# Shaping a minibinder for an ascorbate-specific EIIA protein

The target is the ascorbate-specific PTS system EIIA component from Clostridia.

Target sequence: MTRKLKLRCIMEFIKKHNIKTGVAAKDWREAIGKAGQVLLDEGSIEEEYVTQMIEAVQQLGPYIVIAPGIAFAHARPSDLVKKECLSMITLKHPVSFGAGENDPVYVVFAFGATDSTGHLEGLSEIIRFLEQEKNLEKLRAETDSETIYQLMNCK

Starting binder sequence: DDEEMLKMAMEMLEEAEEAYKEANKNKGNDDGDDPEEAYFLYLFAPTLYLKVLLKVLKKRRKKQ

Computed backbone of the complex, before any changes:
């Protein structure tokens, strides 16, 4: 059944202005806040959505850390998300989220969805990028957001 | 089976959406009803999907 897992080439998985590199954050709360601020600045979410992302981790622990070094911040779907959106920051210094063996985190994505499934295609493409160790190594080392943008969105 | 787990994670996301819509439709009074189960499904289902997808893709790379 390999055809259902065929890689989809989406010209732009993540917008250039939604990639920030070398971001300073002193803790996980600030890291989520800065990843969410990117989406707030482009007008895709309201400020309370950022608050909700942080509150979810405060309540439930670091469930958003999906693999060593990688977090996907989000909150429940709501009217606080104006349009489907995705941001990515790399951290100048990796940050502990309290995620055990997955700590420390050095890449934080933030996403907002207008429904529960419509955004999965874009997130799946990000996962396909991240599963290749060479790409993770570049994310840890690269400080130029344009280079990362091209790496993620260009074959 | 990882393919089955991925399908289950997608079904969880769809169930979470249905539960949320149902809770909002039944919100007839303002006394603070809280669809806790739907909230937790909305928060965990995307994470589960991404974790399983990553695991599936890494497994396939090892077999190449």
């Amino acid at each position: 059944m390999t055809r259902k897992l065929k890689l989809r080439c989406i010209m732009e998985f993540i917008k250039k202005h939604n990639i920030k590199t070398g971001v300073a954050a002193k803790d996980w709360r600030e890291a989520i806040g800065k990843a969410g601020q990117v989406l707030l600045d482009e007008g895709s979410i309201e400020e309370e959505y950022v608050t909700q992302m942080i509150e979810a981790v405060q309540q439930l622990g670091p469930y958003i850390v999906i693999a060593p070094g990688i977090a996907f911040a989000h909150a429940r779907p709501s009217d606080l998300v104006k349009k489907e959106c995705l941001s990515m920051i790399t951290l100048k210094h990796p940050v502990s989220f309290g995620a055990g063996e997955n700590d420390p985190v050095y890449v934080v994505f933030a996403f907002g969805a207008t429904d529960s499934t419509g955004h999965l295609e874009g997130l799946s493409e990000i996962i396909r990028f991240l599963e290749q160790e060479k790409n993770l190594e570049k994310l840890r080392a690269e400080t130029d957001s344009e280079t990362i943008y091209q790496l993620m969105n260009c074959k | 089976d990882d393919e089955e787990m991925l399908k289950m994670a997608m079904e969880m996301l769809e169930e979470a959406e249905e539960a949320y819509k149902e809770a909002n439709k039944n919100k007839g009074n303002d006394d603070g009803d809280d669809p806790e189960e739907a909230y937790f499904l909305y928060l965990f289902a995307p994470t589960l999907y991404l974790k399983v997808l990553l695991k599936v893709l890494k497994k396939r790379r090892k077999k190449q």

Every structure and binding effect described here is computed, and none is measured.

## Trial 1

Should we prioritize a binder with Y to F at position 20 and L to M at position 57? No, binding is predicted to fall. Binder Y20 only grazes target P77, while L57 rests against target I127, R128 and E131. The variant cannot be placed reliably, so contacts cannot tell us which edit is responsible. The starting binder remains the working design.

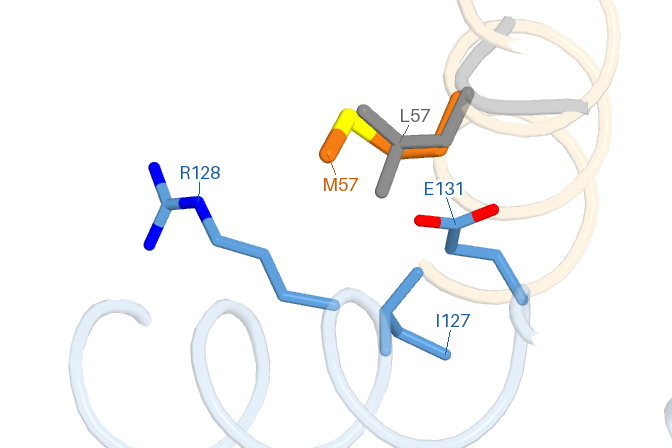
L to M at position 57 near target I127, R128 and E131, with the old side chain gray, the new one orange and target residues blue. In every panel, a dashed line is a polar contact in that particular model; the discussion ignores those that don't recur across predictions.

## Trial 2

Is the variant with K to D at position 21 and P to H at position 46 a stronger binder? Yes, it is predicted to be stronger. Binder K21 has no lasting contact, whereas D21 hydrogen bonds to target S116, as binder E17 stops doing so. Binder P46 touches target H74, while H46 reaches target F111 and L120. Removing proline may also steady the second helix, though neither edit is tested alone. Both enter the working design.

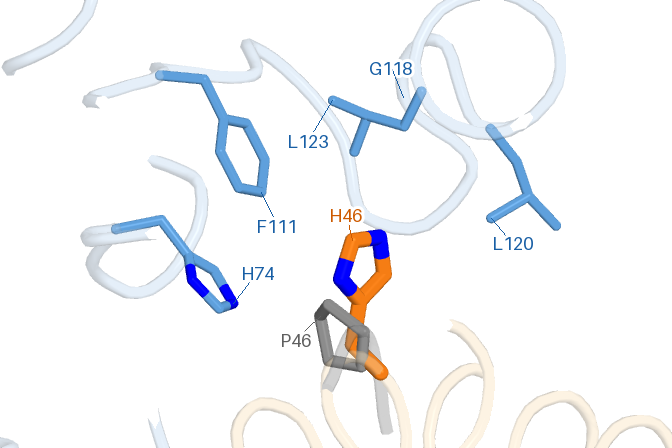
P to H at position 46 near target H74, F111 and L120.

## Trial 3

Would N to D at position 24 and L to F at position 54 strengthen the grip? Yes, the modelled grip strengthens. Binder position 24, previously idle, forms a salt bridge with target R76. Binder F54 keeps leucine's contacts with target I127, L130 and E131 and adds A67. Charge pairing and fuller packing could each contribute, and both edits are kept.

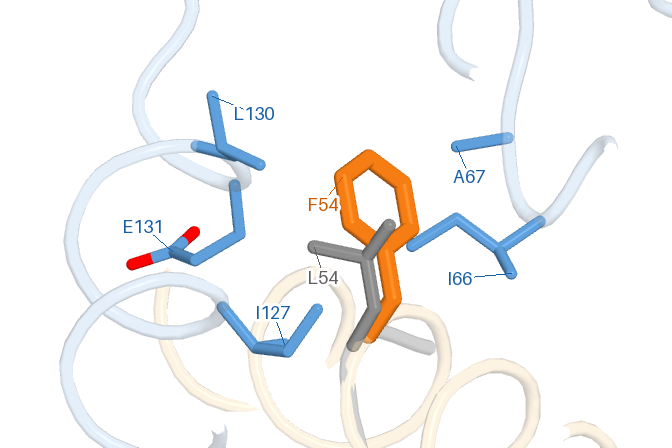
L to F at position 54 near target A67, I127, L130 and E131.

## Trial 4

Do Y to F at position 39 and L to K at position 43 strengthen or weaken the complex? They are predicted to weaken it. The binder shifts, and its residue 39 leaves target R76 for Q59. Binder L43 lies against target Y63 and A75, but K43 hydrogen bonds to the backbone of target L60 instead. A charge may be unwelcome in leucine's nonpolar seat. Neither edit stays.

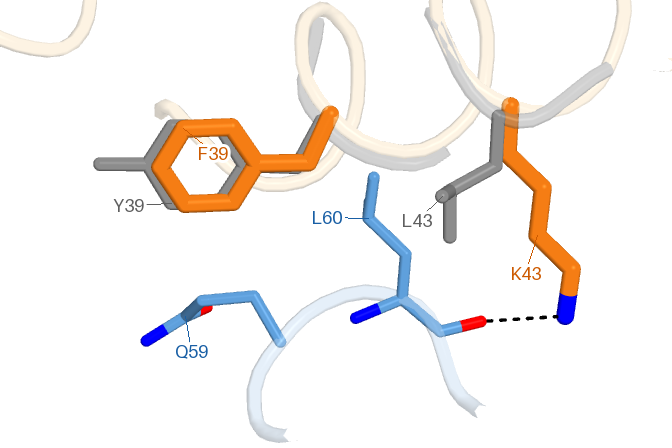
L to K at position 43 and Y to F at position 39 near target Q59 and L60, with the old binder laid onto the new pose.

## Trial 5

Do Y to F at position 39 and L to K at position 50 improve binding? No, they bring a large predicted regression. No trustworthy binding arrangement emerges. Binder L50 sits against target L123 and I127, an oily surface that would poorly accommodate lysine's charge. The edit at 39, beside target R76, appears in the previous setback too and may share the blame. Both are dropped.

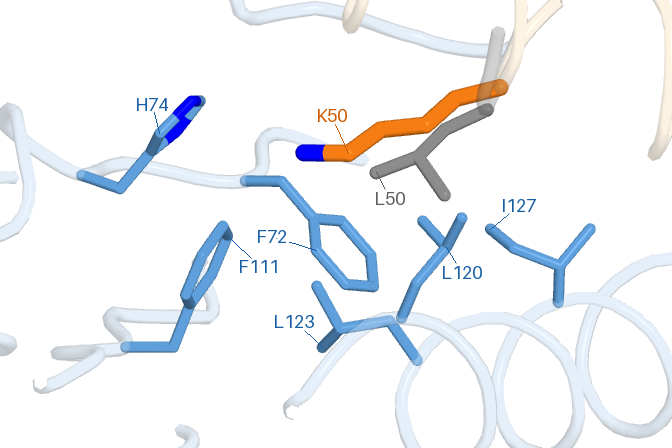
L to K at position 50 near target F72, L123 and I127, with the variant laid onto the earlier design's pose.

## Trial 6

Should we prioritize D to R at position 21 with F to Y at position 44? There is no particular reason to, since predicted binding is about unchanged. Binder R21 still hydrogen bonds to target S116, suggesting that either charge can serve. Binder Y44 meets target Y63 more fully than phenylalanine does, but binder D24 loses its salt bridge. The working design stands.

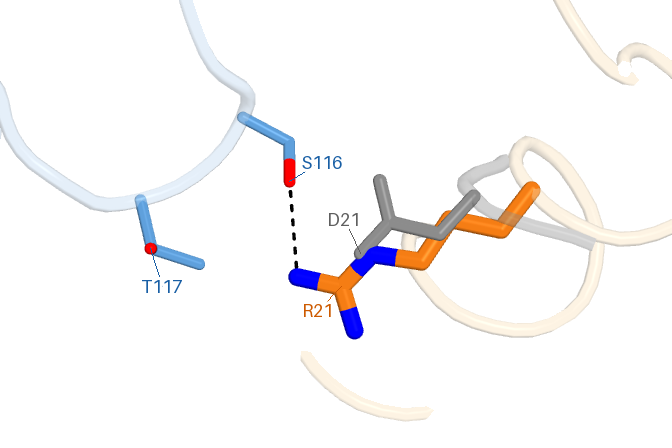
D to R at position 21 near target S116 and T117.

## Trial 7

Does the variant with H to Q at position 46 and L to W at position 53 bind more strongly? No, it is computed to be weaker. In the working design, binder H46 touches target F111 and hydrogen bonds to H119. Glutamine bonds to target H119 and H74 but loses F111. Binder W53 keeps leucine's contacts with target S124 and I127 and adds a bond to the S124 backbone. Extra hydrogen bonds may not make up for a poorer fit, and neither edit is retained.

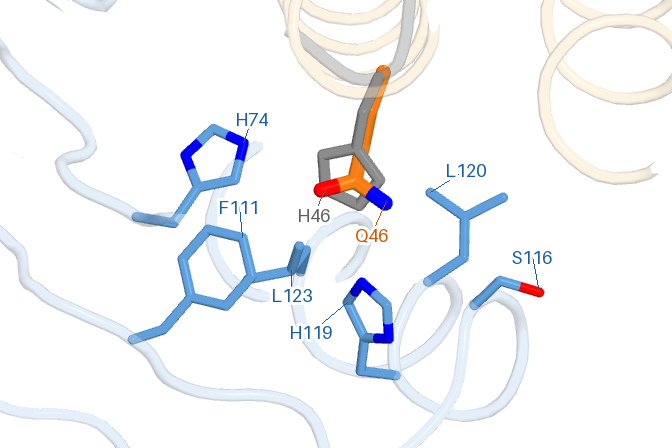
H to Q at position 46 near target H74, F111 and H119.

## Trial 8

Would H to L at position 46 and K to F at position 51 tighten the binder's hold? No, the predicted hold weakens. Binder L46 retains target F111 but cannot hydrogen bond to H119. Binder F51 still touches target I66 but loses lysine's bond to the backbone of target Y63. Each edit removes a polar anchor, which plausibly explains the decline. Both are discarded.

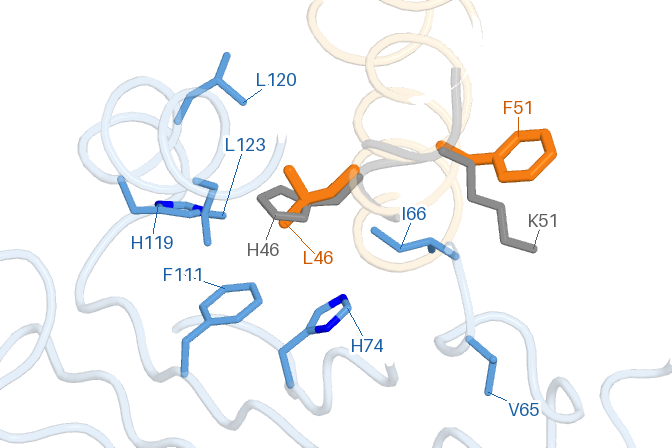
H to L at position 46 and K to F at position 51 near target I66, F111 and H119.

## Trial 9

What do F to L at position 54 and R to Q at position 61 do to the complex? They weaken it greatly in the prediction. Binder L54 no longer reaches target A67. Neutral Q61 still touches target E131 but gives up arginine's salt bridge to it and the contact with Q132. Both losses may loosen this end of the second helix, and we keep the working design.

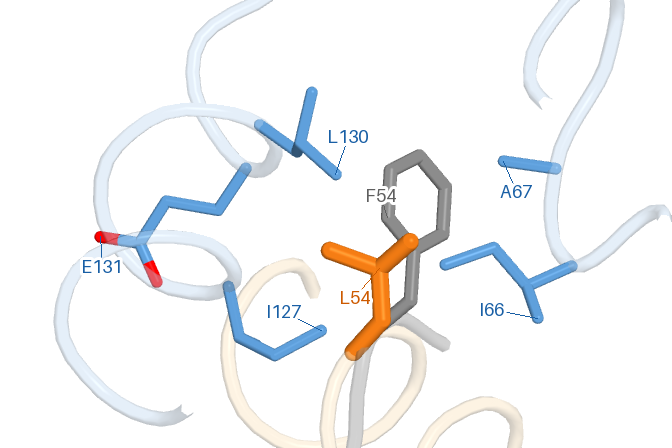
F to L at position 54 near target A67, I127, L130 and E131.

## Trial 10

Is the variant with E to D at position 17 and Y to F at position 42 an improvement? No, it is a predicted regression. The shorter binder D17 touches target S116 instead of T117. Binder F42 keeps target P77 but lacks the hydroxyl that bonds to the S116 backbone. Binder D21 and D24 lose their polar links too, suggesting an interdependent network along these target loops. Neither edit carries forward.

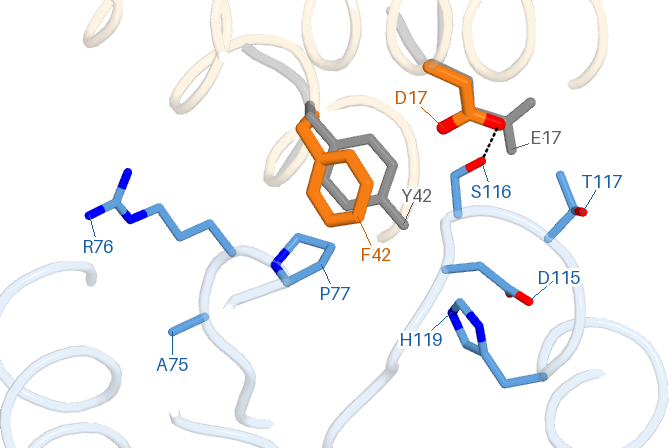
Y to F at position 42 and E to D at position 17 near target P77, S116 and T117.

## Trial 11

Should we give priority to L to T at position 53? No, we expect binding to fall. Binder L53 spans target S124 and I127, while threonine reaches only I127. Threonine is smaller and less suited to a helix, so coverage and helix stability may both suffer. Leucine stays.

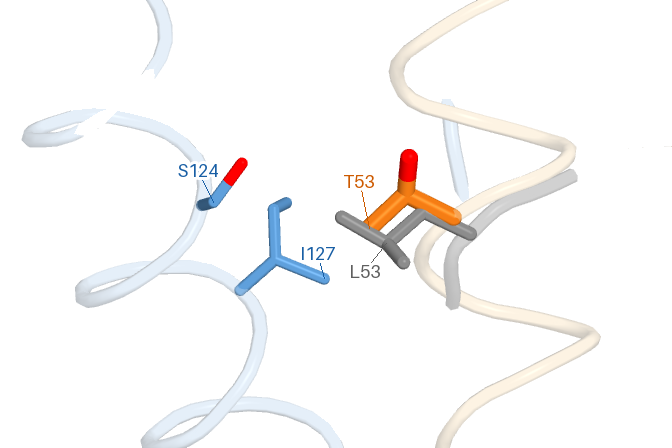
L to T at position 53 near target S124 and I127.

## Trial 12

Do Y to L at position 42 and H to Y at position 46 make a stronger binder? No, they make a much weaker one in the prediction. Binder L42 keeps target P77 but loses the bond to the S116 backbone. Binder Y46 takes over that bond and touches target L120, abandoning F111 and H119. Tyrosine may be too long for histidine's niche, though the edit at 42 clouds the reading. Both are set aside.

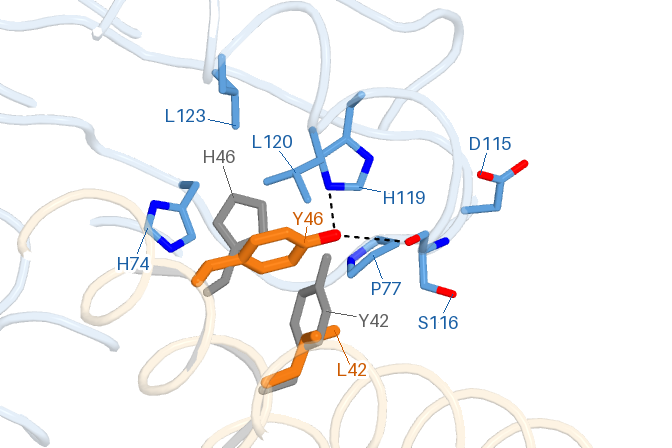
H to Y at position 46 and Y to L at position 42 near target P77, S116, H119 and L120.

## Trial 13

Would R to Y at position 61 strengthen the grip? No, the computed grip weakens. Binder Y61 touches target E131 and Q132 just as arginine does, but it cannot form the salt bridge with E131. This lone edit suggests that the charge itself matters, so arginine remains.

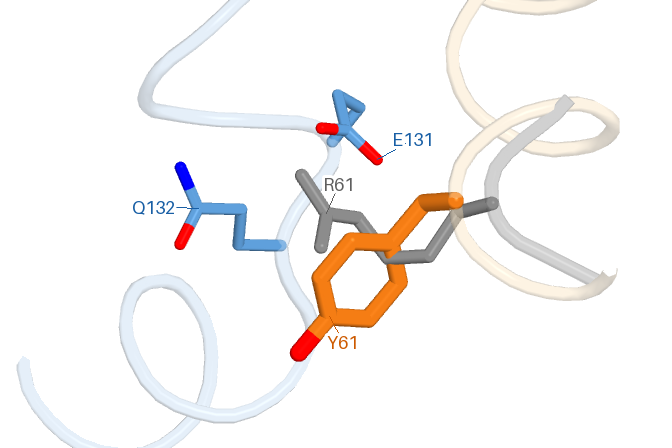
R to Y at position 61 near target E131 and Q132.

## Trial 14

Does T to N at position 47 strengthen or weaken the complex? It is predicted to strengthen it. Binder T47 touches only target Y63. Asparagine adds target I66 and H74 and hydrogen bonds to the backbone of F72. Its amide apparently reaches a partner that threonine's short hydroxyl arm cannot. N47 joins the working design.

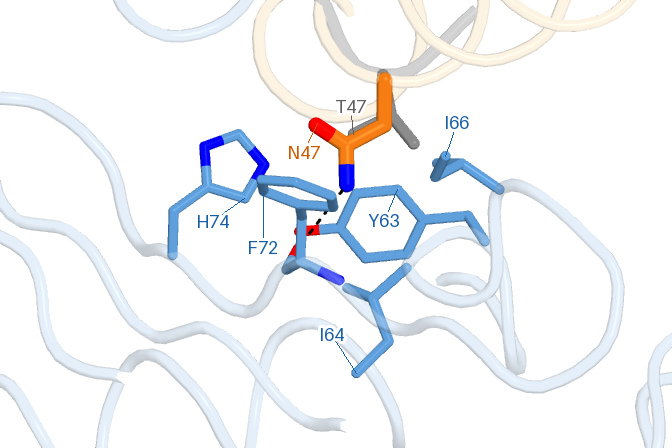
T to N at position 47 near target Y63, I66, F72 and H74.

## Trial 15

Do L to I at position 57 and R to M at position 61 improve binding? No, the predicted regression is large. The variant finds no dependable placement. Methionine cannot preserve binder R61's salt bridge to target E131, and isoleucine's earlier branch may fit poorly where L57 meets target R128 and E131. These explanations are tentative, and neither edit is adopted.

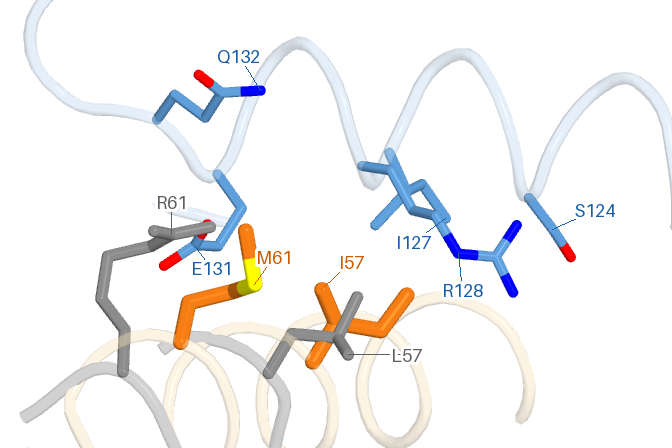
L to I at position 57 and R to M at position 61 near target R128, E131 and Q132.

## Trial 16

Should we prioritize Y to F at position 20 with D to K at position 33? Yes, predicted binding rises. Binder F20 keeps tyrosine's contacts with target R76, P77 and S116 but loses its bond to the P77 backbone. Binder loop position 33 makes no steady contact either way, and D24 loses its salt bridge. The contacts do not explain the gain. F20 also appeared in trial 1, with a different partner and background, so we cannot credit it alone. Both edits are kept.

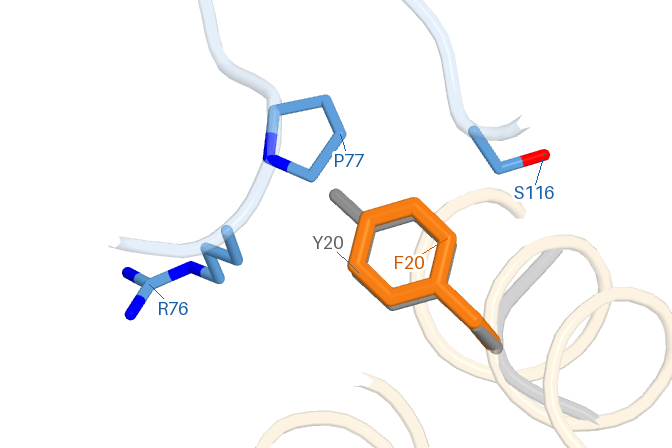
Y to F at position 20 near target R76, P77 and S116.

## Trial 17

Is the variant with Y to I at position 39 and F to D at position 40 a stronger binder? No, it is expected to be far weaker. Binder I39 still touches target R76. Binder F40 covers target Q59 and L60, whereas D40 meets only L60, setting a charge against a hydrophobic side chain. That mismatch may contribute, as may the contacts lost by binder F20 and D21. The working design is unchanged.

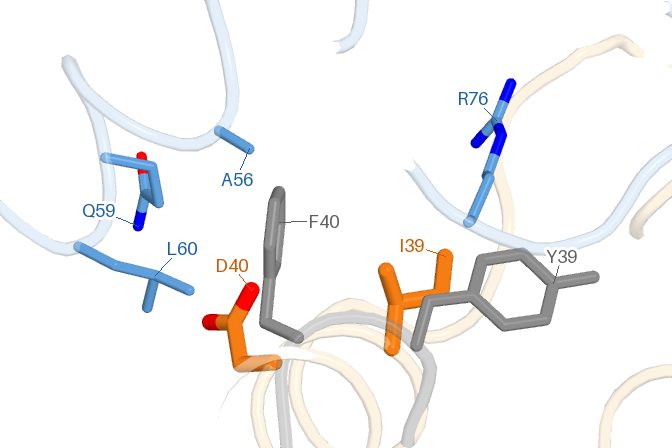
F to D at position 40 and Y to I at position 39 near target Q59, L60 and R76.

## Trial 18

Would F to Y at position 20 and N to S at position 47 strengthen the hold? No, they weaken the modelled hold. Binder Y20 hydrogen bonds to target R76 and the P77 backbone, and D24 regains its salt bridge. But binder S47 touches only target Y63, losing I66 and asparagine's bonds to H74 and the F72 backbone. Serine, like threonine, seems too short, although the edit at 20 may also count. Neither is kept.

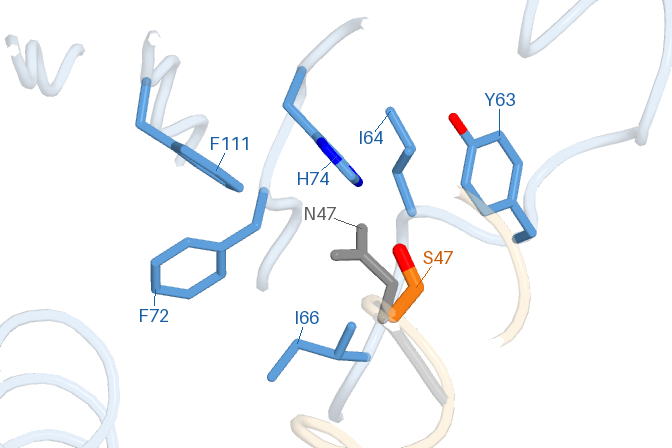
N to S at position 47 near target Y63, I66, F72 and H74.

## What the target asks of a binder

The best design comes from trial 16 and is predicted to bind far better than the start, with a confidently modelled interface. It carries F20, D21, D24, K33, H46, N47 and F54.

Final binder sequence: DDEEMLKMAMEMLEEAEEAFDEADKNKGNDDGKDPEEAYFLYLFAHNLYLKVLFKVLKKRRKKQ

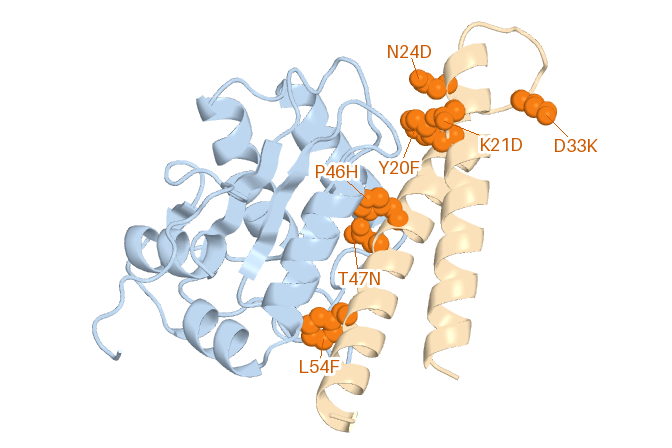
The whole final complex, with the target pale blue, the binder pale orange and side chains that differ from the start as orange spheres.

The predictions favor a second helix that combines hydrophobic packing with well-placed polar groups. Single edits give the firmest evidence: binder N47 reaching the target F72 backbone, L53 covering target S124 and I127, and positive R61 pairing with target E131.

Paired edits suggest the rest. Binder position 46 favors histidine, which both touches target F111 and bonds to H119. Binder Y42 offers a hydroxyl to the target S116 backbone, and K51 is best retained beside target I66. Aromatic binder residues suit position 39 beside target R76, 40 over L60, and 54 between A67 and I127, while leucines suit binder positions 43, 50 and 57. On the first helix, the predictions favor a ring at 20 against target P77 and a hydrogen-bonding side chain at 21 for target S116.

They discourage charges at binder positions 40, 43 and 50, shorter side chains at 47 and 53, and a neutral residue at 61. They also caution against adding hydrogen bonds at the expense of fit.